Side-chain replacements in a minibinder against a Bacillus DUF6973 protein

How can one small protein cover exposed aromatic and aliphatic side chains while accommodating the charged and hydrogen-bonding groups beside them? That is the problem posed by this largely helical site on a DUF6973 domain-containing protein from Bacillus. All structures and binding effects here are computed, not measured.

Target sequence: MNMAKAYYPSSTHNGKGDAFRHSYWNALMCKSIGCSNAKIVADNHERYNPGPQKEHDMDYYNNQKGRDMYQWRVHNGWSVSPQAMADNLRQDIRNGLLKYISYQYDSNGSLWWTNQ

Starting binder, 93 residues: MSSRRRRLAERFGEIAAVIVLAYIYDALVDDGGSPEETVEQAVDSVRAVAGEDDEDVVEALKAAALEVYDEVRGEVDDDEDERDLAERLFEED

Backbone model:
């Protein structure tokens, strides 16, 4: 089962599940090819996806947070297994350390911290 | 376990294999661009990271990536366990 779908089953596009997927994707990339290469790939991905600047701002931010989490775990000597990193990102989202777009007060959407 | 990663890596190197799989994962989990667009963007990122300029190699990588995309998409459409698609695609040998 997709971890983002299992954790955030009712999340819409640009929601908290999206924040998890972007950060998790970047963490997995860091583990596999290094964070410098992961950043190049993620930035290119954003460059090729046209859309509102607030969505790009969200994605750049969440992409970096995934890479930061990986580096933090390595720095502390903690596991970088896919499950350990997913658990960390779930906690980060609960603690408001990532961003998402909410349409609750603005039909065009606005950036919110994931604990809001 | 990741036979697709191994197949791509044997022909194109580990970095290219991982980048292609990262784009396929993103396309199938998050926002599903067309297979052709996904592969084109993946290969452009391989060129940015690895510096590959040989057009024959680039075209071979695009063809191989498209084959892998179709294989993975077929698995996601089945009643297969969808947990850890990313783990299967990025898992080391």
């Amino acid at each position: 089962m997709n971890m983002a779908k299992a954790y955030y089953p009712s999340s819409t596009h640009n929601g908290k599940g999206d924040a998890f997927r972007h950060s998790y994707w970047n963490a997995l990339m860091c583990k596999s090819i290094g964070c410098s290469n992961a950043k190049i790939v993620a930035d290119n991905h954003e460059r090729y996806n046209p859309g509102p600047q607030k969505e790009h701002d969200m994605d750049y931010y969440n992409n970096q947070k995934g890479r930061d989490m990986y580096q933090w775990r390595v720095h502390n000597g903690w596991s970088v297994s896919p499950q350990a990193m997913a658990d960390n990102l779930r906690q980060d989202i609960r603690n408001g350390l990532l961003k998402y777009i909410s349409y609750q007060y603005d039909s065009n959407g606005s950036l919110w911290w994931t604990n809001q | 376990m990741s036979s697709r990663r191994r197949r791509l890596a044997e022909r194109f190197g580990e970095i290219a294999a991982v980048i292609v799989l990262a784009y396929i994962y993103d396309a199938l989990v998050d926002d599903g661009g067309s297979p052709e667009e996904t592969v084109e963007q993946a290969v452009d990122s391989v060129r940015a990271v690895a510096g590959e300029d040989d057009e024959d190699v680039v075209e071979a990588l695009k063809a191989a990536a498209l084959e892998v995309y179709d294989e993975v998409r077929g698995e996601v459409d089945d009643d297969e366990d969808e947990r850890d698609l990313a783990e299967r695609l990025f898992e080391e040998d």

Each mutant is compared with the parent sequence, the best design up to that point. Replaced residues belong to the binder, and the residues they contact belong to the target.

Mutant 1. Proline goes in place of Asp30 and threonine in place of Asp81, both in loops. Asp30 forms a salt bridge with target Arg21, though close to the like-charged Asp18, while Asp81 grazes Met1. Were the binder to take on this pair, the predicted result would be a loss of binding. Pro30 only brushes Arg21, and Thr81 the target's N-terminus. Losing the salt bridge may outweigh any relief from repulsion.

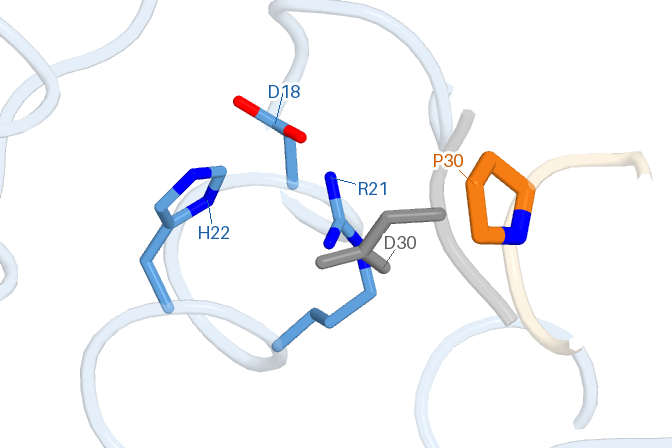
Proline in place of Asp30 near target Asp18, Arg21 and His22, with the old side chain gray, the new one orange and target residues blue. Here and below, any dashes link polar atoms that lie close in one sampled model; the discussion ignores those that don't recur across predictions.

Mutant 2. Proline in place of Asp30 now comes with phenylalanine in place of Tyr23, a helix 2 residue that rests on target Val41 and His45 and hydrogen-bonds to the His45 backbone. The modelled effect on binding is unfavorable. Phe23 keeps the packing but lacks the hydroxyl, and Pro30 makes no lasting contact. Either lost polar interaction could be responsible.

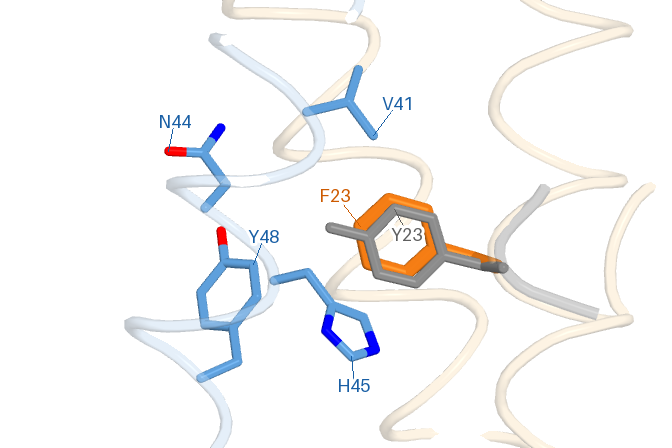
Phenylalanine in place of Tyr23, beside target Val41 and His45.

Mutant 3. Helix 2 receives methionine in place of Ile19, which touches target Val41, and phenylalanine in place of Ala22, which sits against Trp25 and Met29. In silico, affinity declines relative to the parent sequence. Met19 still meets Val41 and Phe22 reaches additionally to Val41 and His45, but the binder shifts and loses contacts with Asn37 and Leu28. The ring may be too bulky for this spot.

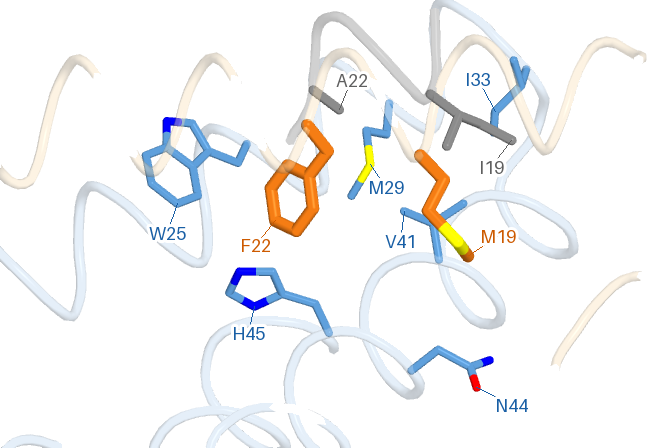
Phenylalanine in place of Ala22 and methionine in place of Ile19, near target Trp25, Met29, Val41 and His45.

Mutant 4. Leucine goes in place of Ala48 in helix 3, and phenylalanine in place of Ala86 in helix 5. The first alanine barely reaches target Ile40 and Asn44, the second Tyr24 and Leu28. With both replacements, the predicted result is an improvement in binding. Leu48 lies against Asn44 and Phe86 against Leu28. Binder Asp44 and Ser45 also gain hydrogen bonds to Asn44, and Asp44 a salt bridge to Arg47. The larger side chains probably fill space the alanines leave empty. This mutant becomes the parent sequence.

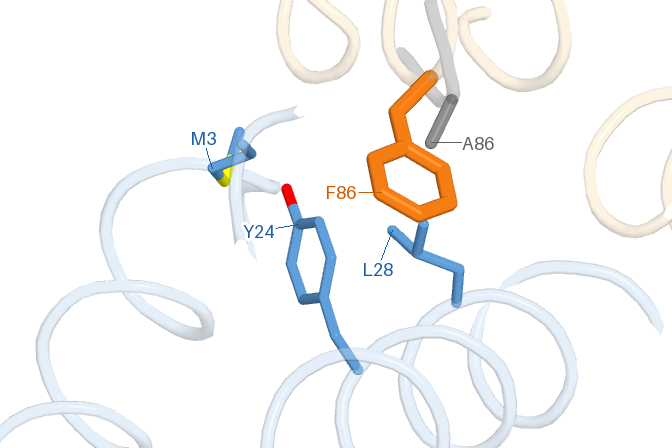
Phenylalanine in place of Ala86, near target Tyr24 and Leu28.

Mutant 5. Serine goes in place of Ala22, glutamate in place of Asp26, and aspartate in place of both Glu82 and Arg83. Ala22 contacts target Trp25, Asp26 hydrogen-bonds to His45, and the two loop residues skim the N-terminus. The computed effect is unfavorable. Ser22 keeps its backbone hydrogen bond to Trp25, and the new aspartates reach Asn2, Met3 and Tyr24. However, Glu26 loses the His45 hydrogen bond and binder Phe90 leaves Leu28, either of which may matter.

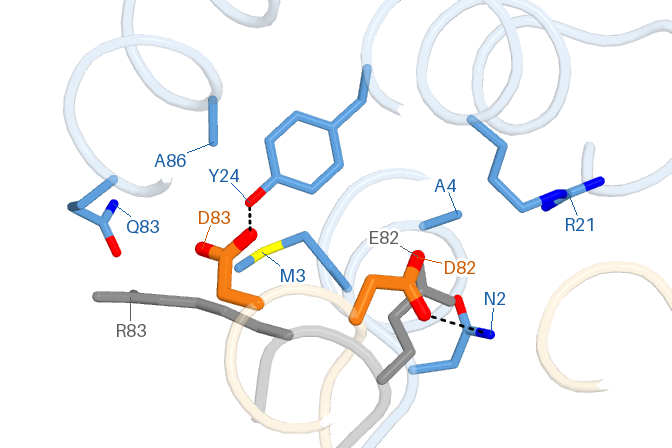
Aspartate in place of Glu82 and Arg83, near target Asn2, Met3 and Tyr24.

Mutant 6. This mutant has lysine in place of Ile15, glutamate in place of Ala63 and Arg83, and phenylalanine in place of Glu91. Ile15 grazes target Ile33 and Asn37, Ala63 has no stable partner, Arg83 grazes Met3, and Glu91 rests on Pro82. Predicted affinity is on par with the parent sequence, which is retained. Glu83 pairs with Arg90 and Phe91 covers Lys31 and Pro82, while positions 15 and 63 remain peripheral. Binder Phe90 again leaves Leu28, so gains and losses may cancel.

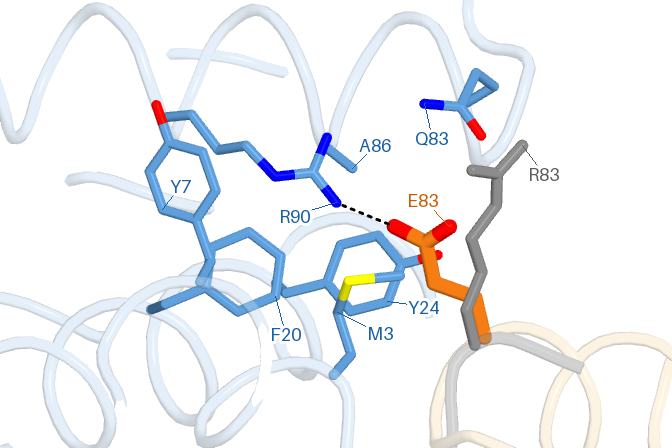
Glutamate in place of Arg83, near target Tyr24 and Arg90.

Mutant 7. Serine goes in place of Tyr23, leucine in place of Asp30, threonine in place of Asp81 and alanine in place of Arg83. Tyr23 covers target Val41 and His45, Asp30 pairs with Arg21, and the other two contribute little contact. Were the binder to adopt these, a loss of binding would be expected. Leu30 meets Arg21, His22 and Trp25, and Thr81 meets Met3, but Ser23 has no steady partner and Ala83 only glancing ones. The binder moves, giving up packing on Ser32 and Leu28, which the new contacts apparently fail to repay.

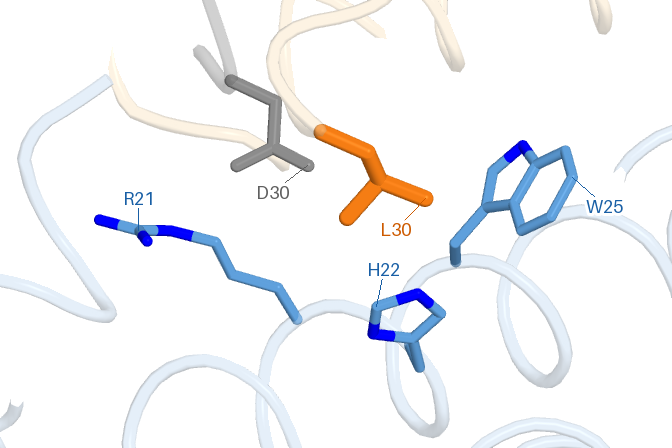
Leucine in place of Asp30, beside target Arg21, His22 and Trp25.

Mutant 8. The replacements are glycine in place of Arg5, glutamate in place of Asp26, valine in place of Asp44 and threonine in place of Glu82. Arg5 brushes target Ser32 and Glu82 the N-terminus. Asp26 hydrogen-bonds to His45, and Asp44 engages Asn44, Arg47 and Tyr48. The predicted effect is unfavorable. Gly5 is out of contact, while Glu26, Val44 and Thr82 simply lean on His45, Tyr48 and Asn2, respectively. Trading polar bonds for packing is a plausible cause.

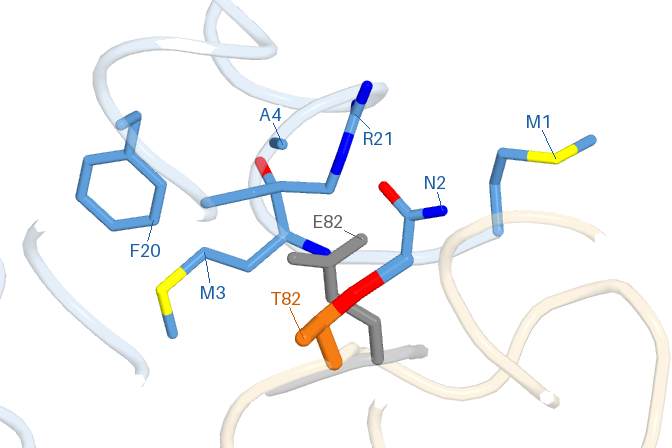
Threonine in place of Glu82, near target Met1, Asn2 and Met3.

Mutant 9. Methionine goes in place of Asp44, the partner of target Asn44, Arg47 and Tyr48, and tryptophan in place of Glu91, which touches Pro82. In silico, affinity falls far below that of the parent sequence. Met44 retains only packing on Tyr48, and Trp91 lies on Lys31. Methionine cannot reproduce the carboxylate's polar bonds, although the tryptophan may share the blame.

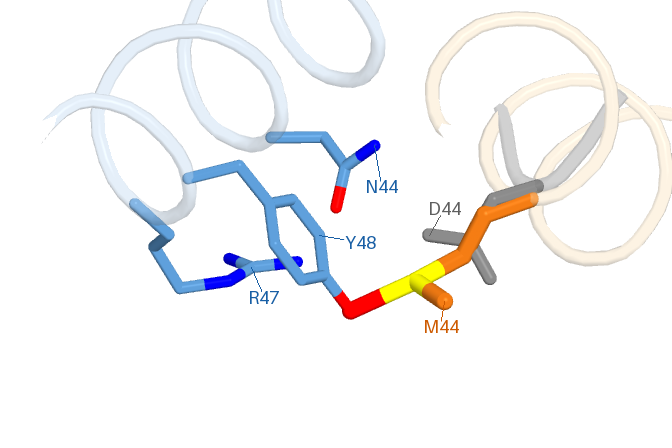
Methionine in place of Asp44, beside target Asn44, Arg47 and Tyr48.

Mutant 10. Alanine goes in place of Ile19, which contacts target Val41, and glycine in place of Asp81, which has no steady partner. The predicted result is a loss of binding. Ala19 still touches Val41 and Gly81 skims the N-terminus, but binder Ala22 loses its backbone hydrogen bond to Trp25. The smaller side chain may seat helix 2 less well.

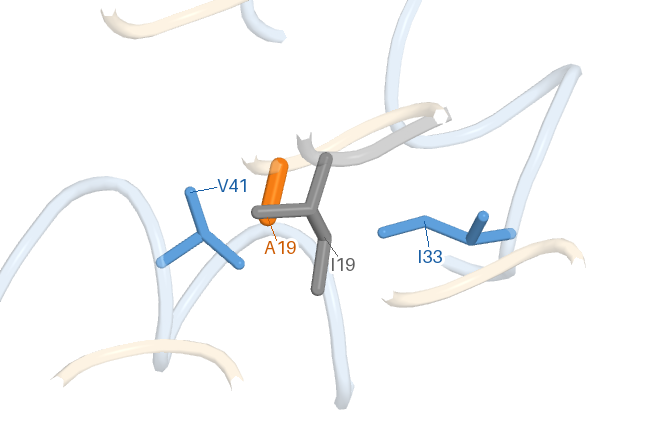
Alanine in place of Ile19, near target Ile33 and Val41.

Mutant 11. Phenylalanine goes in place of Tyr25, tyrosine in place of Asp30, alanine in place of Ser45 and lysine in place of Glu91. Tyr25 has no stable contact here, Asp30 pairs with target Arg21, Ser45 hydrogen-bonds to Asn44, and Glu91 touches Pro82. The modelled effect is strongly unfavorable. Phe25 finds Leu28 and Tyr30 finds Asn2 and Arg21, but Ala45 and Lys91 make little or no contact. Losing the salt bridge and hydrogen bond together may explain the drop.

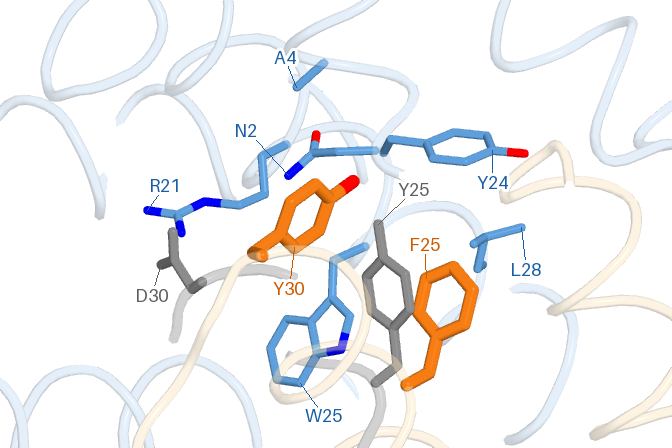
Tyrosine in place of Asp30 and phenylalanine in place of Tyr25, near target Asn2, Arg21 and Leu28.

Mutant 12. Lysine goes in place of Asp30 and glycine in place of Asp44, residues that pair with target Arg21 and Arg47, respectively. Computed affinity declines relative to the parent sequence. Lys30 puts a positive charge against Arg21, and Gly44 scarcely reaches Asn44 or Tyr48. Both salt bridges disappear, and glycine may also loosen helix 3.

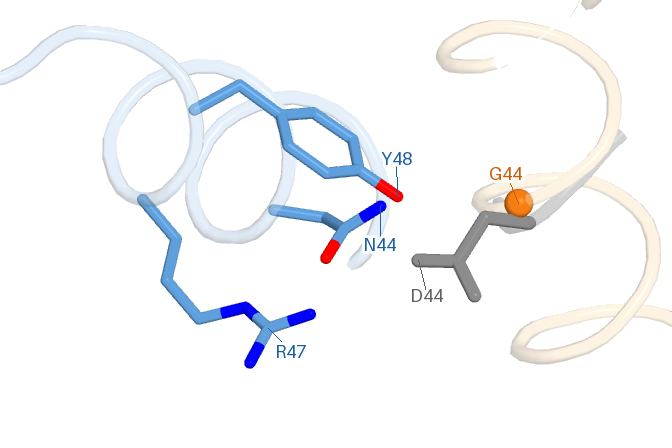
Glycine in place of Asp44, near target Asn44, Arg47 and Tyr48.

Mutant 13. Glutamate goes in place of Gln41, which lies against target Tyr48, and leucine in place of Phe90, which lies against Leu28. Were the binder to take on both, the predicted result would be an improvement in binding. Glu41 keeps Tyr48 and adds packing and a hydrogen bond with His45, whereas Leu90 merely brushes Ser32. The carboxylate's new bond is the likelier source, though neither replacement is tested alone. This mutant becomes the parent sequence.

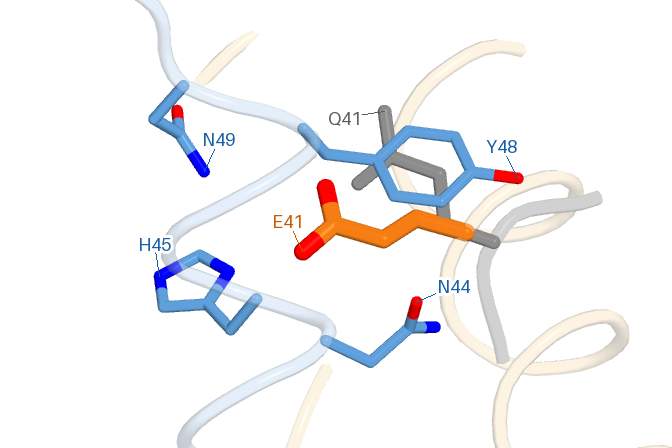
Glutamate in place of Gln41, beside target His45 and Tyr48.

Mutant 14. Glutamine goes in place of Asp26, which touches target Trp25 and hydrogen-bonds to His45, and asparagine in place of Arg83. In this parent, Arg83 rests on target Tyr24 and Ala86 and hydrogen-bonds to Gln83, close to the like-charged Arg90. The computed effect is unfavorable. Gln26 keeps only Trp25, and Asn83 lies on Met3 and Tyr24. In this pose, neither amide makes up the lost hydrogen bonds, which may explain the decline.

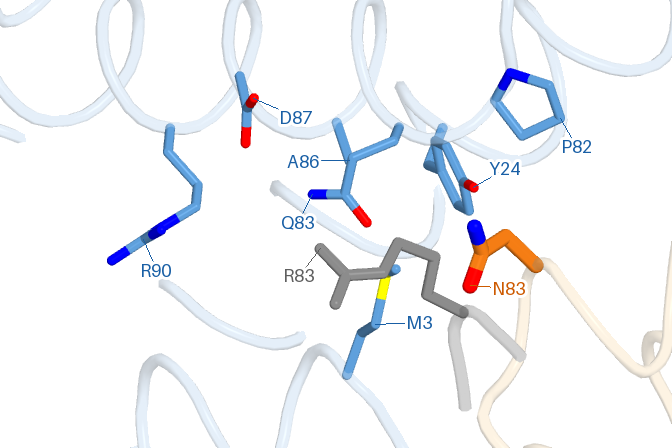
Asparagine in place of Arg83, near target Met3, Tyr24, Gln83 and Arg90.

Mutant 15. This mutant carries aspartate in place of Glu40, valine in place of Glu41 and Glu82, and threonine in place of Val49. Glu40 has no steady partner, Glu41 engages target His45 and Tyr48, Val49 covers Asn37 and Ile40, and Glu82 touches Arg21. In silico, affinity declines relative to the parent sequence. Positions 40 and 49 behave as before, Val82 meets Asn2, and Val41 retains only Tyr48. The lost His45 hydrogen bond is a likely contributor.

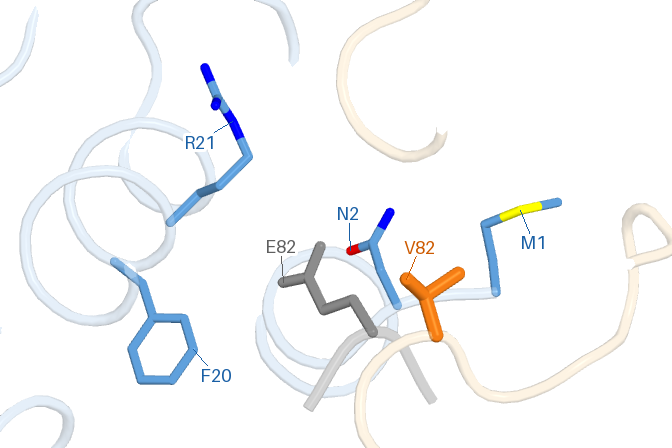
Valine in place of Glu82, near target Asn2 and Arg21.

Mutant 16. Glutamine in place of Asp26 and asparagine in place of Arg83 return, joined by alanine in place of Tyr23 and phenylalanine in place of Glu91. Asp26 and Arg83 have the contacts described for mutant 14, Tyr23 touches target Trp25, Val41 and His45, and Glu91 has no stable partner. The predicted result is an improvement in binding. The binder settles differently, with Ala23 out of contact, Gln26 on Trp25 and His45, and Phe91 on Lys31 and Pro82. Asn83 now meets Phe20 and hydrogen-bonds to Arg21, and binder Glu41 gains a hydrogen bond to Asn49. Comparison with mutant 14 points to Ala23, Phe91 or both, perhaps because they permit the new pose. All four replacements are kept.

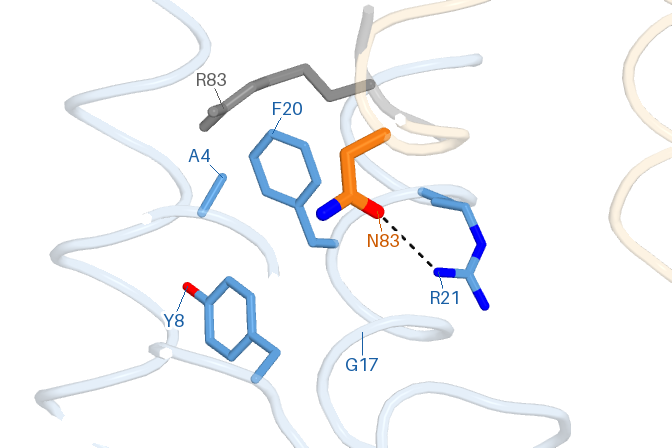
Asparagine in place of Arg83 near target Phe20 and Arg21, with the old binder overlaid on the new pose.

Mutant 16, which also inherits the replacements of mutants 4 and 13, is the best design overall. Its interface is modelled with confidence, and it is predicted to bind far better than the starting design.

Final sequence: MSSRRRRLAERFGEIAAVIVLAAIYQALVDDGGSPEETVEEAVDSVRLVAGEDDEDVVEALKAAALEVYDEVRGEVDDDEDENDLFERLLFED

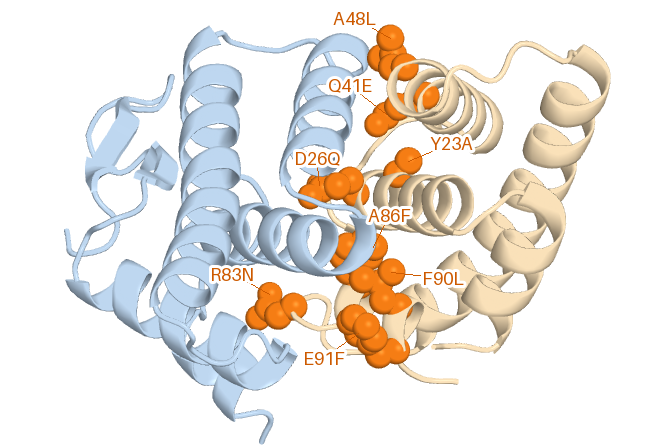
The final complex, with the target pale blue, the binder pale orange and side chains that differ from the start as orange spheres.

The predictions favor nonpolar cover for the target's hydrophobic surface. Binder Val18 and Ile19 meet Ile33 and Val41, a small Ala22 fits against Trp25 and Met29, and Leu48 and Val49 cover Ile40. On helix 5, Phe86 spans Trp25, Leu28 and Met29, while Phe91 meets Lys31 and Pro82.

At the polar end of the site, they favor carboxylates and a hydroxyl on helix 3: binder Glu41 for His45 and Asn49, Asp44 for Asn44 and Tyr48, and Ser45 for Asn44. Ala23, Gln26 and Asn83 are favored only as a group with Phe91.

The predictions argue against a bulky ring at binder position 22 and against replacing the acids at 30, 41 and 44, although the Asp30 salt bridge is absent from the final model. Every mutant combines replacements, so these preferences are inferences, and added contacts alone do not ensure better predicted binding.